User: What surface does this minibinder cover on its target, a DUF4268 domain-containing protein from Bacteroidota?

Target: MYSKTEAAQLRQAFWTAFGQYMQPVPNAEGLPTNWVNYKTGLKHVYFRLHADTRRATVSIDITHADAGLRELFFEQFRELCTMLEETTGETWIWEADSADEYGKPISRIYQELTPVNMFSREDWPRLISFFKPRIVALDEFWSTAQYAFDELR

Starting binder: MIPITVALQLLYRLIRHFKRSVQGYPPEVREKLIRRLIKVYREIVSELEGQDEVSPEEFEKLMERIARAAREAKEILEEAAEHHHH

Predicted complex (target, then binder):
């Protein structure tokens, strides 16, 4: 059991450690990038890394407030499903109707690691081994796939 | 017969091959090639909607469409690069 202060410090320590670990890793264009706060270049489309006491996820989040726009972007990603699977080497879970941590509607395409607890330092190698290859593969995917979204800017 | 998922995997591997072949080019050149290849890929995905498989002969034609788009894009880019004659 962790106090709220201890939990906040461990969360910050984990993401700091992950960010430092990833610093020398170039993106698909050979350039430095912020792997912890990945920027897709599209509004309302995010690649997110998440972990808590029970699980971790790597996700593509589509956060348009308008449900029609969320559906349009989700279907565009669906068209690219084989690219995503080939680049990452795994299948992903597709949730057209999901919610963020505040209950706001989003669409989400994700991979999950469970059970894992980010507030247990002995789980940190498992978290890093889960996050690193997947966010790097998402970037590789995006280096080609982003151009399929040119008409949806 | 080739399952659609396998066909699309192989077509994407072909796209990645052509993408790697232009890694030494300026970013603008690489982007134009990639845009052309993704356009053809998206057309193929749309045409195959609702199908579970393609014949080997049909698959060869899909591969040739990708390869032709790559050759045409490279020819256009090489011609543009030559406009700086000395």
């Amino acid at each position: 059991m962790y106090s709220k202060t201890e939990a906040a410090q461990l969360r910050q320590a984990f993401w700091t450690a992950f960010g430092q670990y990833m610093q020398p890793v170039p993106n698909a264009e050979g350039l430095p990038t912020n792997w912890v706060n990945y920027k897709t270049g599209l509004k309302h489309v995010y690649f997110r890394l998440h972990a808590d006491t029970r699980r971790a996820t790597v996700s593509i989040d589509i956060t348009h407030a308008d449900a029609g726009l969320r559906e349009l972007f989700f279907e565009q990603f669906r068209e690219l499903c084989t690219m995503l699977e080939e680049t990452t080497g795994e299948t992903w879970i597709w949730e057209a109707d999901s919610a963020d941590e505040y209950g706001k509607p989003i669409s989400r395409i994700y991979q999950e690691l469970t059970p894992v607890n980010m507030f247990s330092r002995e789980d940190w190698p498992r978290l890093i081994s889960f996050f690193k290859p997947r966010i790097v593969a998402l970037d590789e995917f995006w280096s080609t796939a982003q151009y399929a979204f040119d008409e949806l800017r | 017969m080739i399952p659609i998922t396998v066909a699309l995997q192989l077509l994407y591997r072909l796209i990645r091959h052509f993408k790697r072949s232009v890694q030494g080019y300026p970013p603008e050149v690489r982007e134009k090639l990639i845009r052309r290849l993704i356009k053809v890929y998206r057309e193929i995905v749309s045409e195959l909607e609702g199908q579970d498989e393609v014949s080997p002969e049909e698959f060869e034609k899909l591969m040739e469409r990708i390869a032709r788009a790559a050759r045409e894009a490279k020819e256009i880019l090489e011609e543009a690069a030559e406009h700086h004659h000395h």

Advisor: It covers a mostly helical patch, where the target's Met83, Thr144, Tyr147 and Ala148 lie among acidic residues such as Glu79, Glu86 and Asp150. The binder meets it with its first two helices. All structures and binding outcomes here are computed, not measured.

User: If K19E+E31R were built, would it beat the starting design at binding?

Advisor: Probably not; it is predicted to fall far short. The binder shifts pose. Its Lys19 loses hydrogen bonds to target Ser143 and Thr144, with Glu19 only grazing Leu72 and Leu152, while position 31 moves from target Tyr147 to Asp150 and Glu151. The starting design remains the parent.

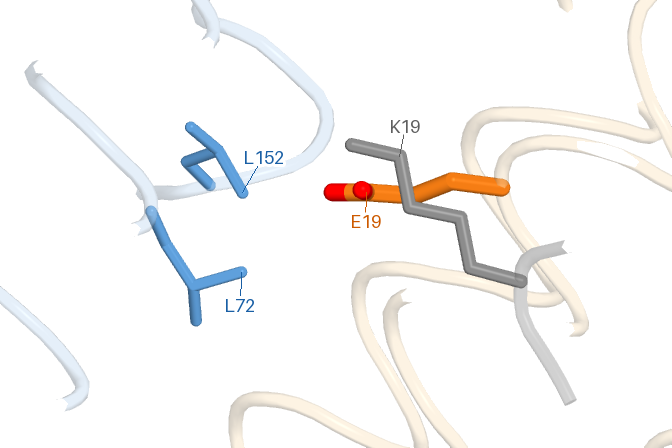
K19E near target Leu72 and Leu152, with the old binder laid onto the new pose, the old side chain gray, the new orange and target residues blue. Dashes in these pictures mark polar contacts in a single prediction; the text follows the consensus of the predictions, so the two can differ.

User: Would R13V+E31R lose grip?

Advisor: No, its predicted grip stays about the same, so the parent stands. Binder Val13 gives up the salt bridge to target Glu86, Arg42 loses its bridge to target Glu151, and Arg31 still lies against Tyr147. This tolerance suggests K19E drives the previous loss.

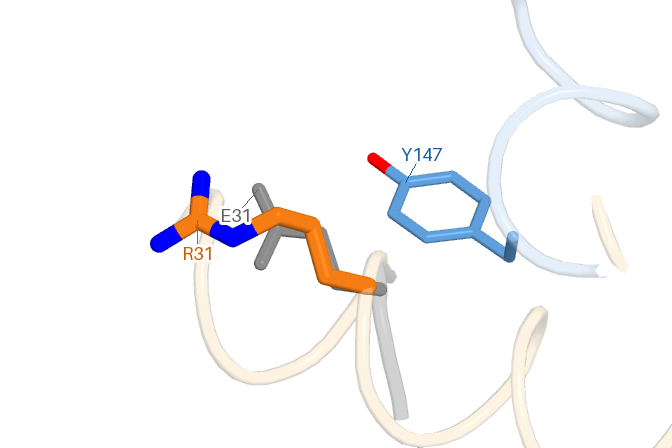
E31R beside target Tyr147.

User: In the model, does I38V tighten or loosen the complex?

Advisor: It tightens it, and becomes the parent. Binder residue 38 keeps target Tyr147 and Ala148 but trades Met83 for Thr144. The smaller hydrophobic side chain may let the helices sit more snugly.

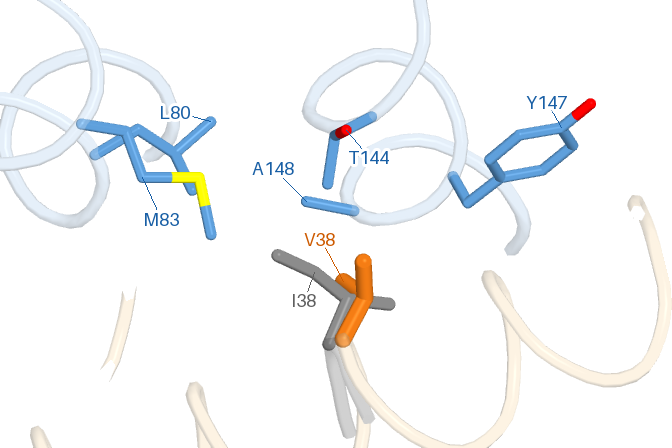
I38V among target Leu80, Met83, Thr144, Tyr147 and Ala148.

User: How does Y12V rate for binding?

Advisor: Harmful, by prediction, and it is dropped. Binder Tyr12 touches target Met83 and Glu86 and hydrogen-bonds to Thr87, whereas Val12 ends up at Gly68 and Leu72. Binder Gln9 and Val38 also lose contacts, suggesting the binder slides.

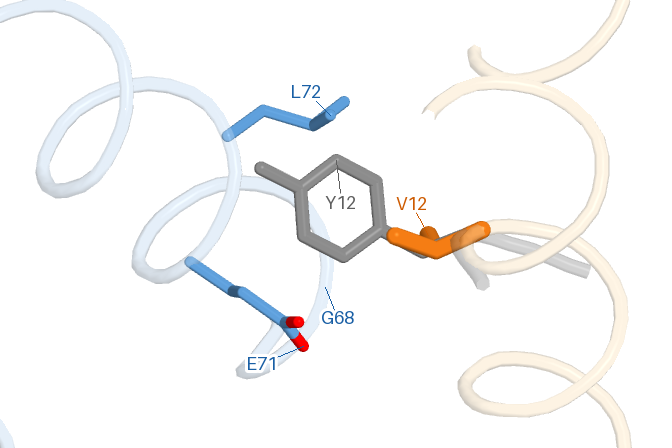
Y12V near target Gly68, Glu71 and Leu72, with the old binder laid onto the new pose.

User: Would V38W outdo the parent?

Advisor: Probably not; its predicted binding is far worse, with no reliable placement. Tryptophan is presumably too bulky for valine's niche against target Thr144, Tyr147 and Ala148.

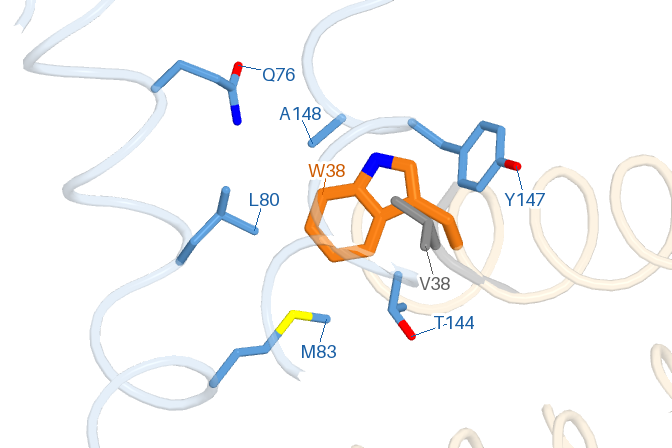
V38W with target Gln76, Leu80, Met83, Thr144, Tyr147 and Ala148.

User: Would I15Q+E31Q weaken the hold?

Advisor: Yes, the predicted hold loosens greatly, and the pose becomes uncertain. In the parent, binder Ile15 only brushes target Thr144, and Glu31 rests on Tyr147. A polar residue at 15 might disturb the binder's own packing, but the mutations are not separated here.

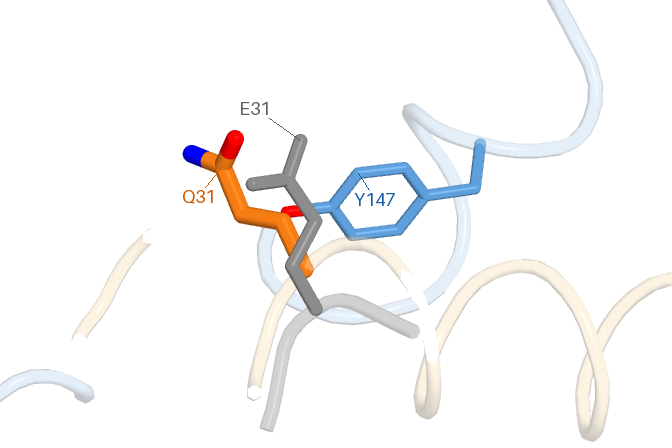
E31Q by target Tyr147, with the variant laid onto the parent's pose.

User: What does P27R+A67T do to the modelled complex?

Advisor: It tightens it, and both mutations carry forward. Neither binder position, in helices 2 and 3 respectively, touches the target steadily before or after, so contacts do not explain the gain.

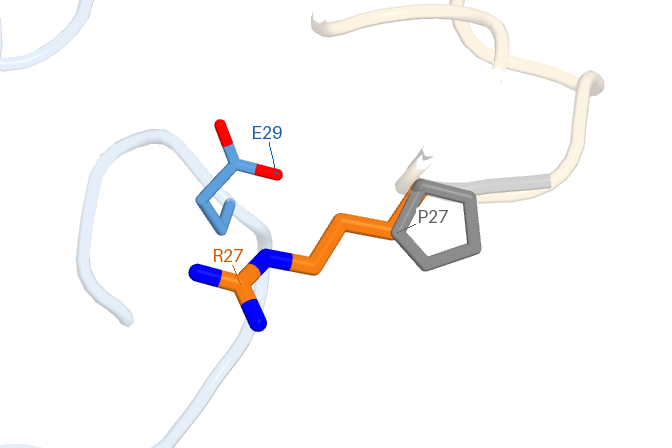
P27R with target Glu29.

User: How would you rate R13L+Y41Q?

Advisor: Very harmful, the prediction says, with no dependable pose. It removes binder Arg13's salt bridge to target Glu86 and Tyr41's contact with Met83. Since valine at 13 is tolerated in another pairing, losing the aromatic ring is the likelier cause.

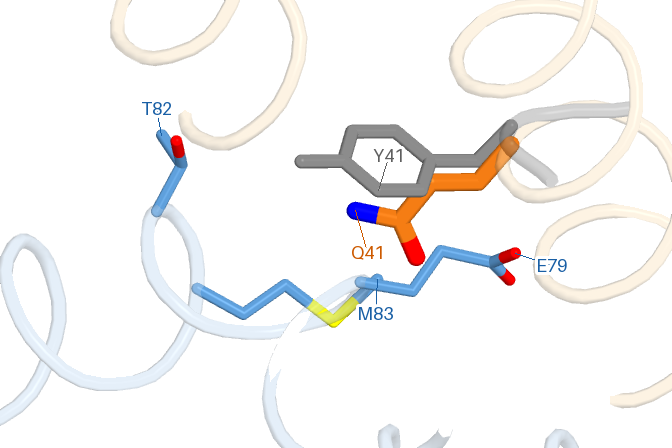
Y41Q near target Glu79, Thr82 and Met83, with the variant laid onto the parent's pose.

User: Would R13H+R16Q bind better than the parent?

Advisor: Probably not; it is expected to be far weaker, and the model cannot place it with confidence. In the parent, binder Arg13 and Arg16 form salt bridges with target Glu86 and Glu140. Removing both charges may be too costly on this acidic surface.

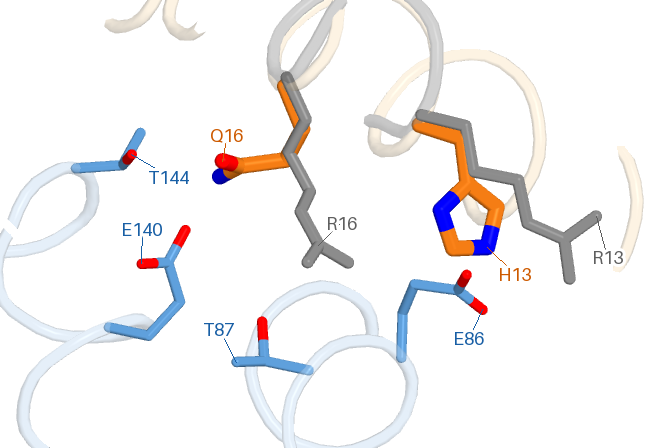
R13H and R16Q near target Glu86, Thr87, Glu140 and Thr144, with the variant laid onto the parent's pose.

User: Would K19L+V38W lose grip?

Advisor: Yes, its predicted grip loosens sharply, leaving no settled pose. Leucine cannot make binder Lys19's hydrogen bonds to target Ser143 and Thr144, but V38W is already damaging alone, so K19L cannot be judged.

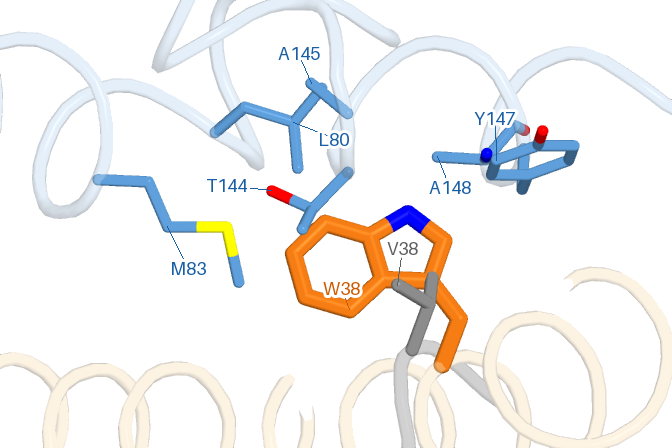
V38W with target Leu80, Met83, Thr144, Ala145, Tyr147 and Ala148.

User: Does Y12V+R42L tighten or loosen the modelled complex?

Advisor: It tightens it, and becomes the parent. Binder Val12 stays on target Met83 and Glu86, losing Thr144 and the Thr87 hydrogen bond. Leu42 keeps Ala148 but gives up arginine's hydrogen bond to Gln76 and salt bridges to Glu79 and Glu151. Leucine may suit that spot because it is cheaper to bury than a charge. Y12V alone hurts an earlier parent, so its effect seems to depend on context, and R42L is never tested alone.

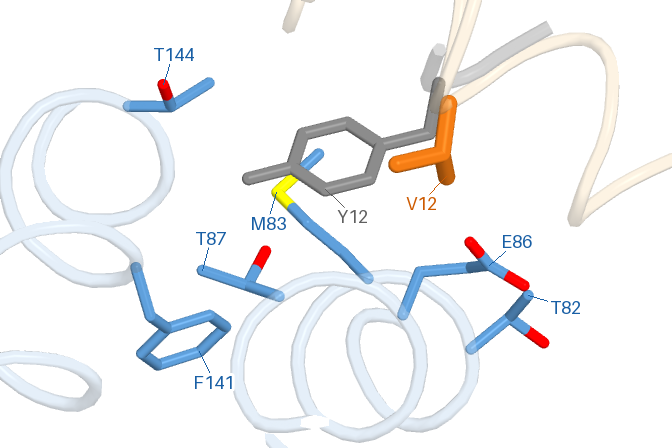
Y12V among target Thr82, Met83, Glu86, Thr87, Phe141 and Thr144.

User: How does I34T+K39H rate?

Advisor: Neutral, most likely, so the parent stays. Binder Thr34 keeps isoleucine's contacts with target Thr144 and Tyr147, and His39 skims Tyr147 and Asp150, where lysine has no steady partner. Binder Lys19 trades its Thr144 hydrogen bond for more contact with Ser143 and a salt bridge to target Glu29.

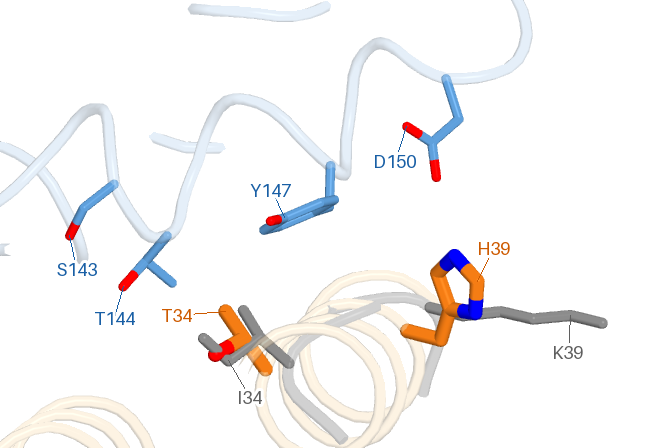
I34T and K39H near target Ser143, Thr144, Tyr147 and Asp150.

User: Would E31Q alone beat the parent?

Advisor: Probably not; they are predicted to be even, and it is not kept. Binder Gln31 still rests on target Tyr147 and adds a hydrogen bond to it. That points to I15Q as the trouble in the earlier pair.

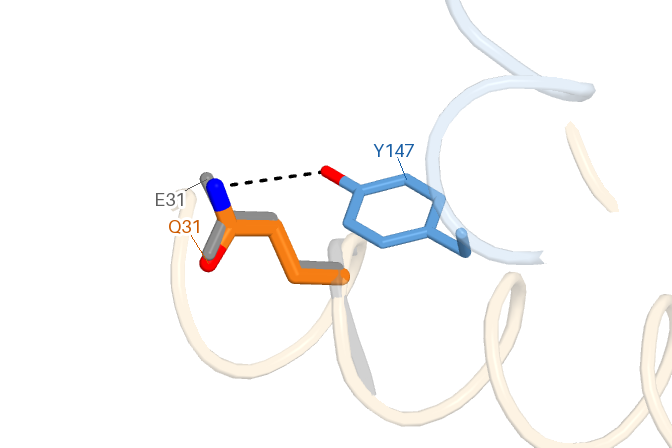
E31Q beside target Tyr147.

User: Would R35H+L42I loosen the grip?

Advisor: Yes, in the prediction. Binder residue 35 keeps target Tyr147, but its salt bridge to Asp150 becomes a hydrogen bond. Ile42 touches Leu80 as well as Ala148, and binder Tyr41 gains contact with Leu80 and backbone hydrogen bonds to Glu79 and Met83. The lost charge pairing may outweigh these additions.

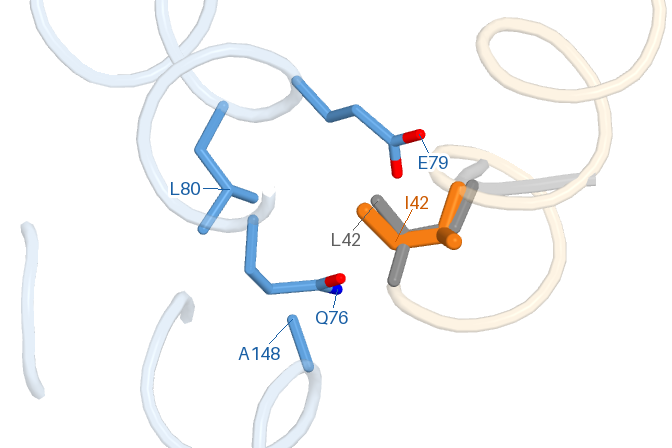
L42I among target Gln76, Glu79, Leu80 and Ala148.

User: Is the modelled complex tighter or looser with R13A+R35W?

Advisor: Much looser. Binder Ala13 lets go of target Glu86, and Trp35 keeps Tyr147 without the Asp150 salt bridge. New hydrogen bonds from binder Gln9 to Glu86 and Tyr41 to Glu79's backbone apparently cannot replace the charge pairs.

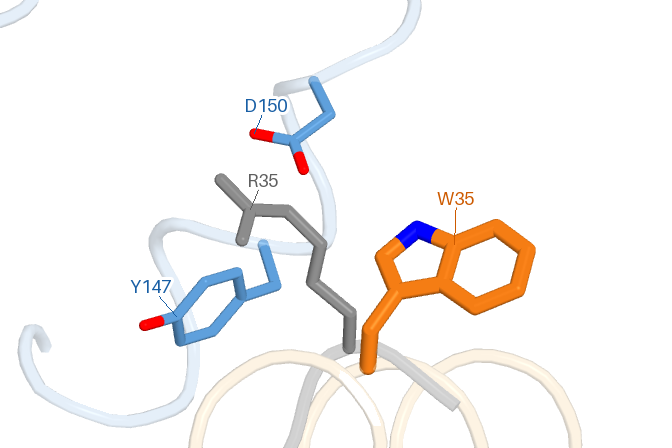
R35W by target Tyr147 and Asp150.

User: What is the rating for Q9A+L48H?

Advisor: Neutral, as predicted, so the parent stands. Binder Gln9 leans on target Thr82, while Ala9 only grazes Thr82 and Glu86. Position 48 stays clear of the target. Binder Tyr41 again gains contacts with Glu79, Leu80 and Met83, without evident benefit.

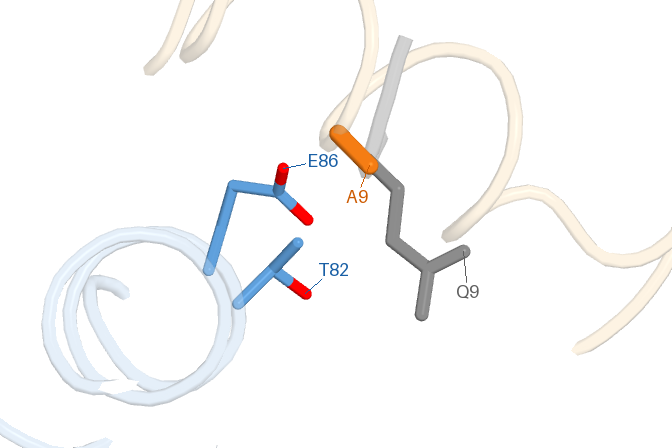
Q9A near target Thr82 and Glu86.

User: Would Q9H+R27F outperform the parent?

Advisor: Probably not; it is predicted to fall short. Binder His9 keeps target Thr82 and adds a hydrogen bond to Glu86, and Phe27 brushes Tyr147. Binder Lys19 swaps Thr144 for target Glu29, and Tyr41 gains Glu79 and Leu80. These contacts do not explain the loss, though removing arginine's positive charge might.

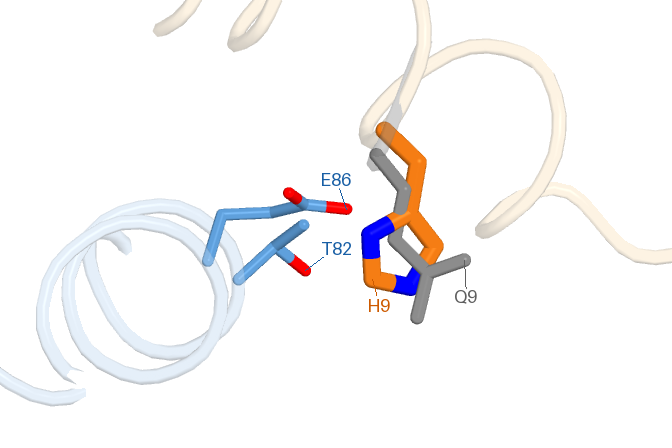
Q9H beside target Thr82 and Glu86.

User: Which design is best overall?

Advisor: The one carrying Y12V+P27R+I38V+R42L+A67T. It has a confidently modelled interface and is predicted to bind far better than the start.

Final binder: MIPITVALQLLVRLIRHFKRSVQGYPREVREKLIRRLVKVYLEIVSELEGQDEVSPEEFEKLMERITRAAREAKEILEEAAEHHHH

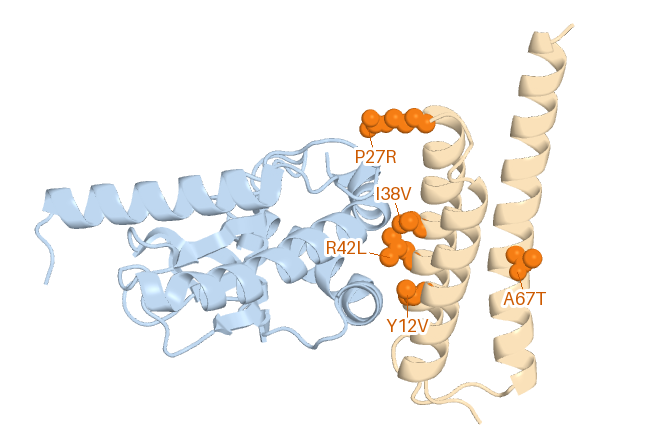
The final complex, with the target pale blue, the binder pale orange and side chains that differ from the start as orange spheres.

User: What does this target want from a binder?

Advisor: The predictions favor a compact hydrophobic center: binder Val38 against target Thr144, Tyr147 and Ala148, Tyr41 on Met83, and, as a pair, Val12 on Met83 and Glu86 with Leu42 on Ala148. Around it they favor positive side chains, with binder Arg35 facing target Asp150, Lys19 at Ser143 and Thr144, and perhaps Arg13 at Glu86, though that one can be spared in some settings. Arg27 with Thr67 helps without steady contact, and binder positions 9, 31 and 34 tolerate some change.

They disfavor tryptophan at binder position 38 and Y12V on its own. On the weaker evidence of paired mutations, they also disfavor glutamate at 19, glutamine at 15 or 41, and stripping away the arginines that face the target's acidic residues.